Designing a minibinder for NADPH-dependent 7-cyano-7-deazaguanine reductase

The target is NADPH-dependent 7-cyano-7-deazaguanine reductase from Chlorobium luteolum.

Target sequence: MKQEILEVFDNTYPDRDYTIEIVNPEFTSVCPKTGLPDFGTITVSYIPDKTCIELKSLKYYFLEFRNAGIFYENVTNRILDDLVAVSSPRSMTVRTEWKARGGITETVTVSHNASA

Starting binder: NNYVEELGNAEEMLRRILRFFGTTFKTVEDLFEAIKEEFFSDKEVLDHLIEMMRHAAPEASPEEIEAAARIILEKYRKFQ

A model of the two together, with the target as the first chain:
Amino acid sequence: MKQEILEVFDNTYPDRDYTIEIVNPEFTSVCPKTGLPDFGTITVSYIPDKTCIELKSLKYYFLEFRNAGIFYENVTNRILDDLVAVSSPRSMTVRTEWKARGGITETVTVSHNASA
Amino acid sequence: NNYVEELGNAEEMLRRILRFFGTTFKTVEDLFEAIKEEFFSDKEVLDHLIEMMRHAAPEASPEEIEAAARIILEKYRKFQ
């Protein structure tokens, strides 16, 4: 499972809220209708609780989608769910921006907030 | 000469694309059929080819990628 690739490390500053922003401008997955690659930029923005996402594992996690046939909306939600599951952040937003197809661009944004 | 070298580079780039994205299409004809169904302008085709080569051959210079993309675009136009 792709989620199993993800690693975390301890947040040594849990007593304050700070935002971590991670940008992958080289994301690719497969269009399930045509078989052509989709190219996108993924931005993950989160406030950590007990752990932070380890970046090398995140790179490999993103690479696992390279041959995955998945719609933009589904991949964006899947990434949020997987990252939330492994890191339990106070909040997280995943934003994906996709290269144009037929003159149309798409951006998908999904957010998670931990319940009080 | 430079033109012959560019033709060879373009053919190598196509092989790299098929290897890198090969779980979705097995031949150049399969790739071109998929492009034909998705893109309606030469600009879109060129941009998509450039992006595929950036992923398949990350060590290639922007100039090498551009030259290969233009030759591949010509091959695509003749395929139609």

All structures and outcomes here are computed predictions, not laboratory measurements.

Q: With Glu38→Ser and Glu44→His, does the binder hold onto the target as well as before?

A: Yes, about as well, by prediction. In binder helix 3, short, neutral Ser38 gives up a salt bridge to target Arg101 and most packing against target Thr34 and Leu36. In helix 4, His44 rests against target Gly102, where glutamate hydrogen-bonds to the Gly102 and Gly103 backbone. A new hydrogen bond from binder His48 to target Arg101 may compensate. The starting design stays.

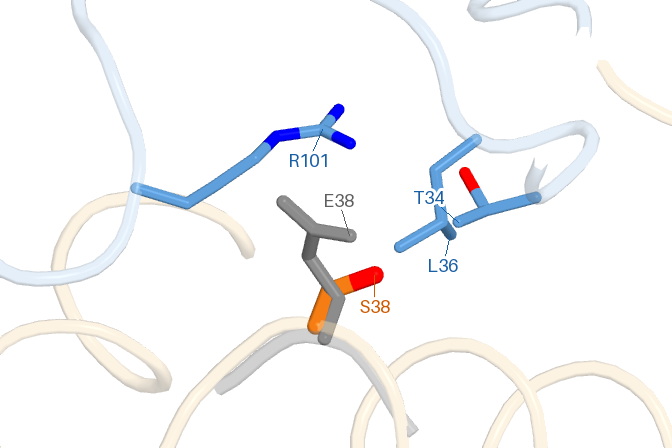
Glu38→Ser beside target Thr34, Leu36 and Arg101, with the old side chain gray, the new one orange and target residues blue. These views use one predicted model apiece and draw its polar contacts as dashes; the text counts only contacts that most of the models share.

Q: Is the mutant with Ile35→Met, Phe40→Met and His48→Trp a stronger binder than the starting design?

A: Yes, it is predicted to be slightly stronger. Flexible Met35 in binder helix 3 settles against target Leu36, which isoleucine only grazes. Trp48 in helix 4 keeps histidine's contacts with target Leu36, Pro37 and Phe39 and adds a hydrogen bond to the Pro37 backbone. Met40, in a binder loop, just brushes target Gly102. Fuller coverage of the hydrophobic patch may help, but no single replacement can be credited. All three carry forward.

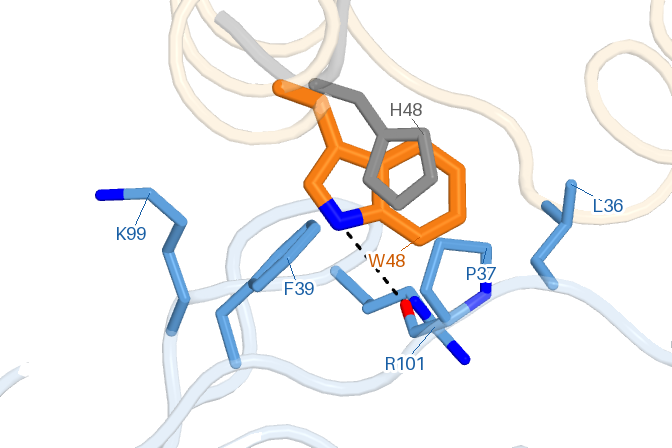
His48→Trp with target Leu36, Pro37, Phe39, Lys99 and Arg101.

Q: Are Glu11→Pro, Arg54→Lys and His55→Arg together favorable or unfavorable for binding?

A: Neither; they look neutral in the model. In binder helix 4, Lys54 drops arginine's salt bridge to target Glu26, while Arg55 preserves histidine's hydrogen bond to that residue's backbone and its contact with target Phe39. Position 11, in helix 2, lies outside the interface. None is kept.

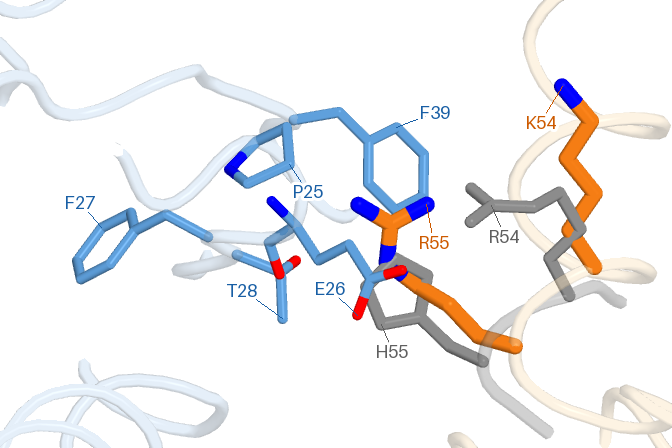
His55→Arg and Arg54→Lys with target Pro25, Glu26, Phe27, Thr28 and Phe39.

Q: How should the mutant with Met35→Ile and Trp48→His rank against the best design so far?

A: About level in predicted binding. Binder Ile35 again only grazes target Leu36, but His48 retains tryptophan's contacts, including the hydrogen bond to target Pro37. The earlier slight gain therefore cannot be pinned on these positions. Binder Met35 and Trp48 stay.

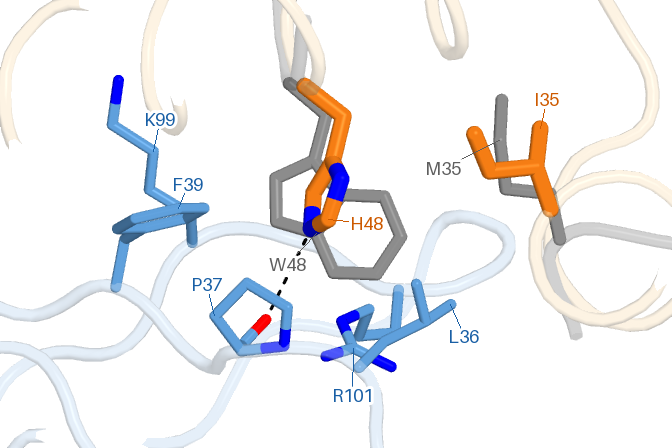
Trp48→His and Met35→Ile with target Leu36, Pro37, Phe39, Lys99 and Arg101.

Q: Should I expect Trp48→His alone to boost binding?

A: No, expect little change. Both side chains offer a flat ring to target Leu36, Pro37 and Phe39, and a ring NH that can bond to the Pro37 backbone. That shared chemistry may matter more than size. The binder keeps Trp48.

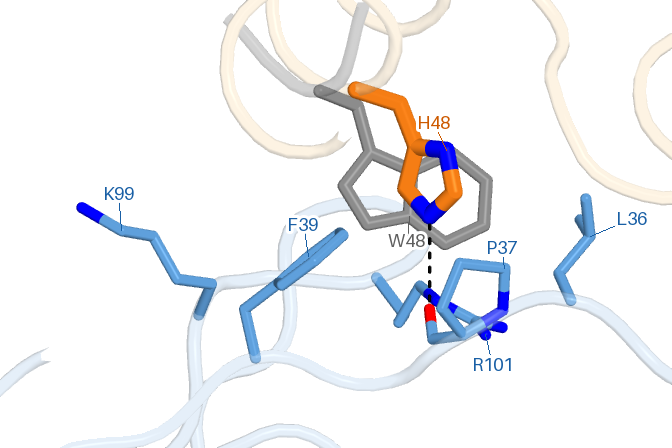
Trp48→His with target Leu36, Pro37, Phe39, Lys99 and Arg101.

Q: What happens to affinity when Phe39→Gly is introduced into the binder?

A: Predicted affinity holds steady. This loop phenylalanine only skims target Gly102, and glycine makes no lasting contact, so the ring apparently contributes little. The replacement is set aside.

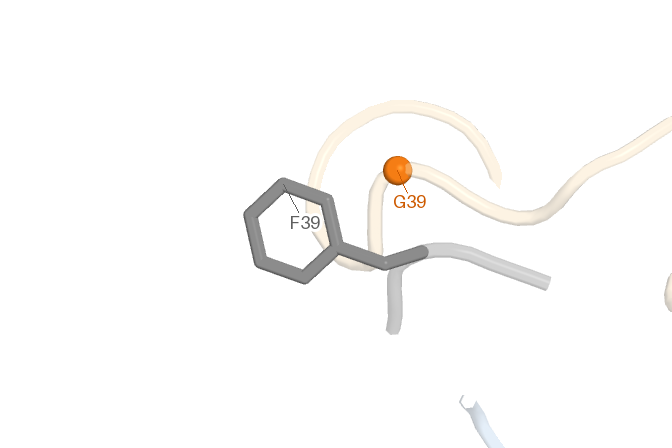
Binder Phe39→Gly, with no target residue near enough to draw.

Q: With Met35→Phe and Tyr76→Phe, does the binder still grip the target as well?

A: Yes, the modelled grip is about the same. Binder Phe35 takes over methionine's packing against target Leu36, suggesting that this leucine accepts differently shaped hydrophobic partners. Position 76, in helix 5, has no stable target contact either way. Neither replacement is kept.

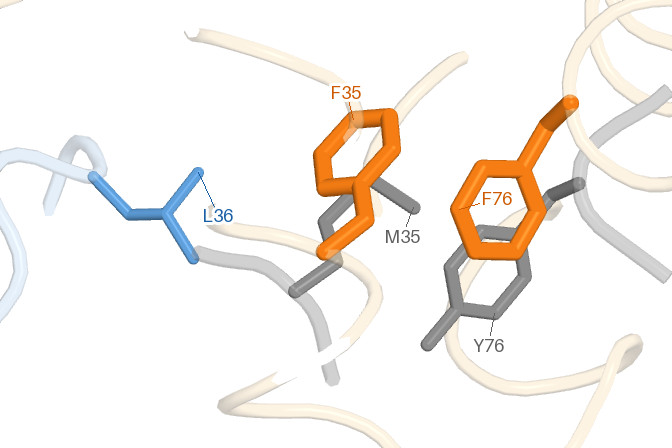
Met35→Phe and Tyr76→Phe, shown with target Leu36.

Q: Is the mutant with Met35→Leu, Pro62→Lys and Ala67→Glu a stronger binder than the best design so far?

A: No, it is predicted to be roughly equivalent. Binder Leu35 is another nonpolar partner for target Leu36. The new charges in helix 5, like the residues they replace, do not engage the target. The design stays unchanged.

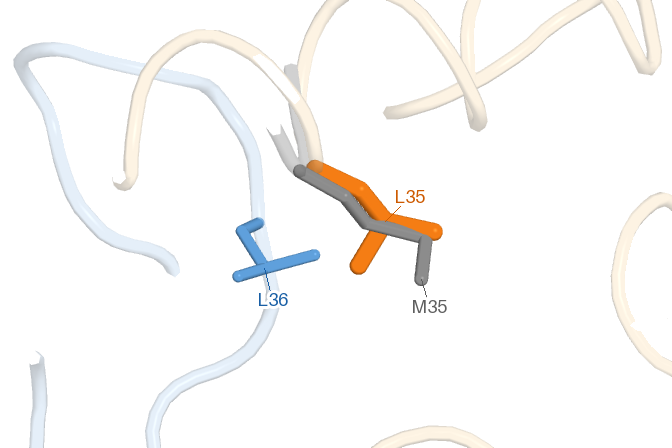
Met35→Leu beside target Leu36.

Q: Is combining Phe21→Ile, Glu44→Thr and Trp48→Glu favorable or unfavorable for binding?

A: Unfavorable, by prediction. The mutant cannot be placed reliably on the target, so only the old contacts offer clues. Binder Phe21, in helix 2, and Trp48 both cover target Pro37 and Phe39, while binder Glu44 bonds to the backbone of target Gly102 and Gly103. Removing both rings and bringing a charge to a nonpolar patch is plausibly costly, though the individual effects cannot be separated. All three are discarded.

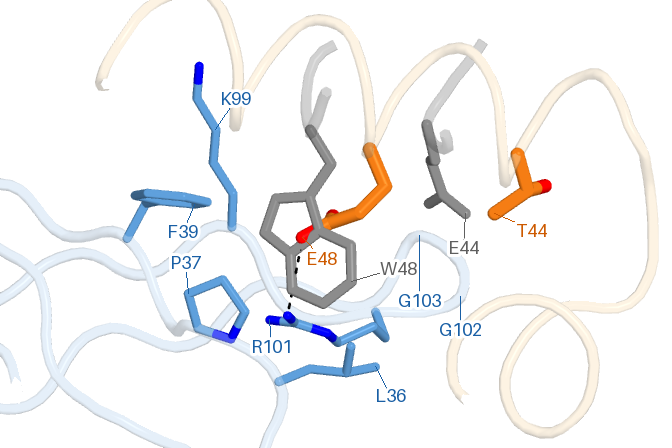
Trp48→Glu and Glu44→Thr with target Leu36, Pro37, Phe39, Lys99, Arg101, Gly102 and Gly103.

Q: Where does the Arg54→Lys mutant rank against the best design so far?

A: About level in computed binding. Lysine keeps the positive charge but loses the salt bridge to target Glu26, while binder Glu51 gains one to target Lys99. Either the lost bridge matters little or the new one offsets it. Binder Arg54 stays.

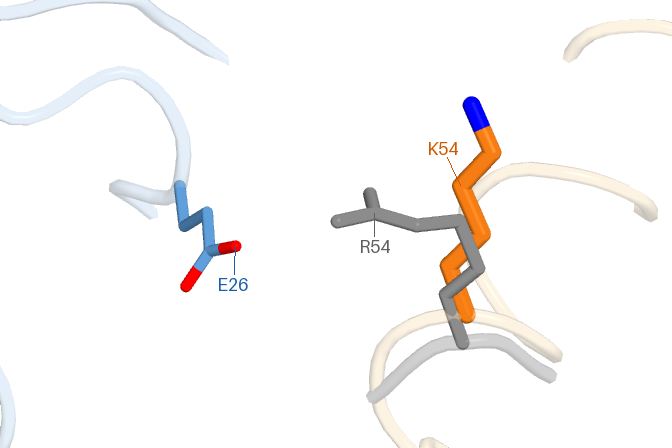
Arg54→Lys with target Glu26.

Q: Should I expect Val28→Ile and Phe39→Gln in the binder to boost binding?

A: Yes, a boost is predicted. Position 28, in helix 3, has no lasting target contact before or after, and Gln39 loses phenylalanine's faint touch on target Gly102. Elsewhere, binder Trp48 trades target Leu36 for Lys99 and Ala100. The effect may be indirect, since the replaced residues' contacts do not explain it. Both carry forward.

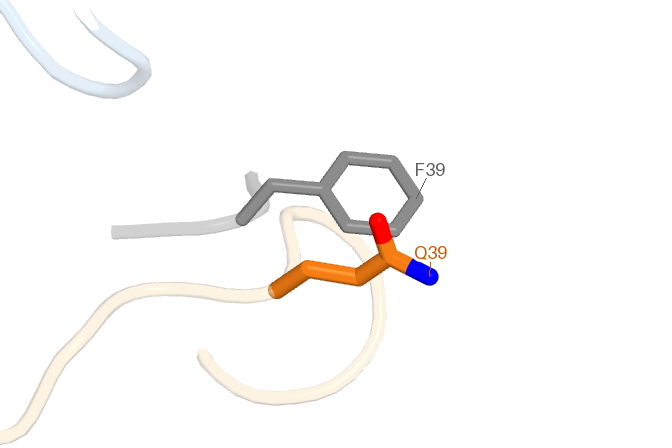
Binder Phe39→Gln, with no target residue close enough to show.

Q: What happens to affinity when Ala56→Ile, Arg70→Glu and Ile72→Gln enter the binder?

A: Predicted affinity rises greatly. Position 56 in helix 4 and positions 70 and 72 in helix 5 form no stable target contacts in either design. However, binder Phe21 now reaches target Thr28, and the backbones of binder Phe20 and Gly22 hydrogen-bond to target Arg66, while binder Thr24 releases target Gly35. Altered packing within the binder may reposition the end of helix 2, though which replacement matters is unknown. All three are kept.

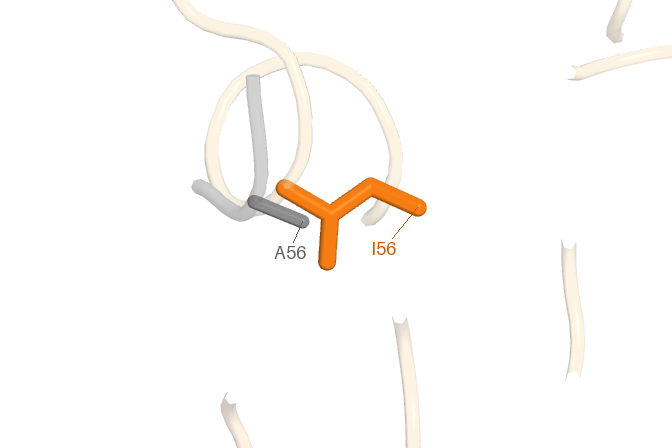
Ala56→Ile, with no target residue within drawing range.

Q: With His55→Asn, does the binder hold onto the target as well as before?

A: Yes, and even better, according to the prediction. The smaller asparagine loses histidine's hydrogen bond to the target Glu26 backbone and only brushes target Thr28 and Phe39. Meanwhile, binder Ala34 and Glu38 gain packing against target Leu36, and binder Thr23 against target Gly35. The binder may sit better around that stretch, but the local contacts alone do not explain the gain. Asn55 carries forward.

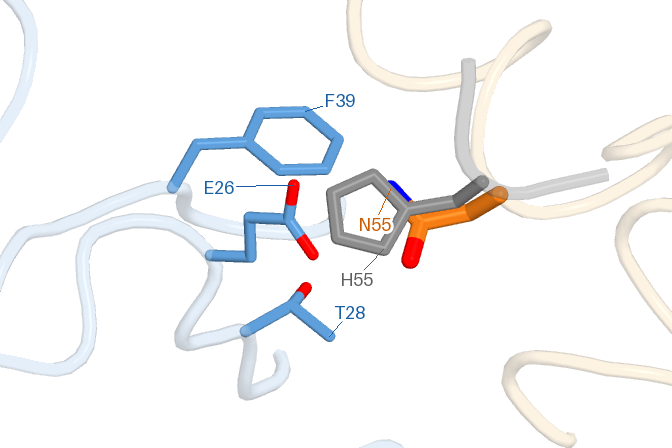
His55→Asn with target Glu26, Thr28 and Phe39.

Q: Is the mutant with Phe21→Val and Gln39→Leu a stronger binder than the best design so far?

A: No, it is predicted to be far weaker. Binder Phe21 spans target Thr28, Pro37 and Phe39; the small, branched valine keeps only Pro37 of these and meets target Arg66. Binder Glu38 also comes near the like charge of target Asp38. Since binder Leu39 skims target Gly102 just as glutamine does, the missing ring is the likelier cause, although it is not tested alone. Neither is kept.

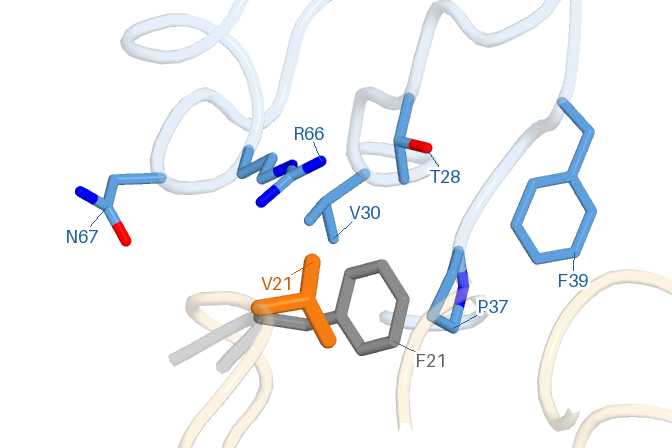
Phe21→Val with target Thr28, Val30, Pro37, Phe39, Arg66 and Asn67.

Q: Are Met35→Phe, Gln39→Phe and Asn55→His together favorable or unfavorable for binding?

A: Neither; the prediction is about neutral. Binder Phe35 maintains the contact with target Leu36, and binder position 39 still hardly reaches the target. Binder His55 regains its bond to target Glu26 and lies against target Thr28 and Phe39, while binder Glu51 loses its salt bridge to target Lys99. Histidine returns without a clear cost, so asparagine's advantage may depend on the surrounding sequence. None is adopted.

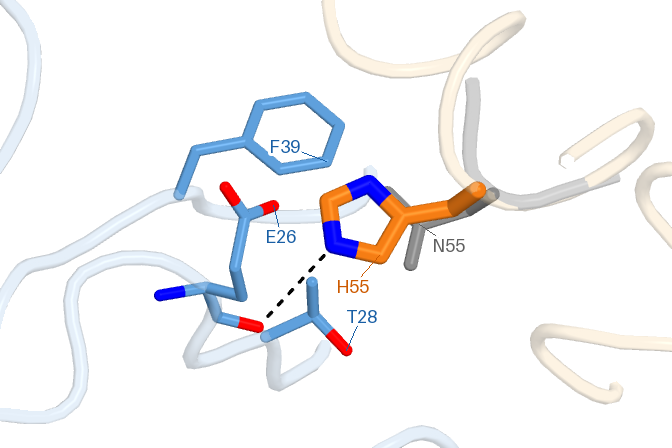
Asn55→His with target Glu26, Thr28 and Phe39.

The best design overall carries Val28→Ile, Ile35→Met, Phe39→Gln, Phe40→Met, His48→Trp, His55→Asn, Ala56→Ile, Arg70→Glu and Ile72→Gln. It is predicted to bind far better than the start, with a confidently modelled interface.

Final binder: NNYVEELGNAEEMLRRILRFFGTTFKTIEDLFEAMKEEQMSDKEVLDWLIEMMRNIAPEASPEEIEAAAEIQLEKYRKFQ

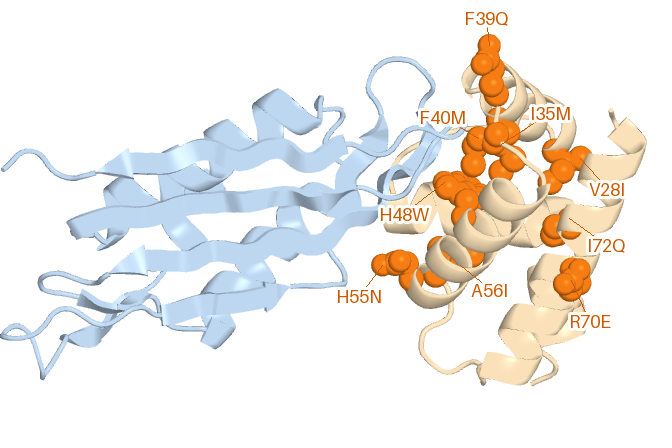
The final complex, with the target pale blue, the binder pale orange and side chains that differ from the start as orange spheres.

The predictions favor a binder that covers target Leu36, Pro37 and Phe39 with nonpolar side chains. On the binder, that means phenylalanine at 21, a hydrogen-bonding ring such as tryptophan or histidine at 48, and a hydrophobic residue at 35, supported by Phe25, Ala34 and Met52. Around this patch, binder Phe20 meets target Arg66, binder Glu38 and Glu51 pair with target Arg101 and Lys99, and binder Glu44 bonds to the backbone of target Gly102 and Gly103, although the glutamates at 38 and 44 appear replaceable in the starting design.

The predictions also favor binder Asn55 in this setting, and the grouped replacements at 28 and 39 and at 56, 70 and 72, despite their scant contact with the target. They disfavor combinations that swap binder Phe21 for a smaller branched residue, including one that also puts a negative charge at 48.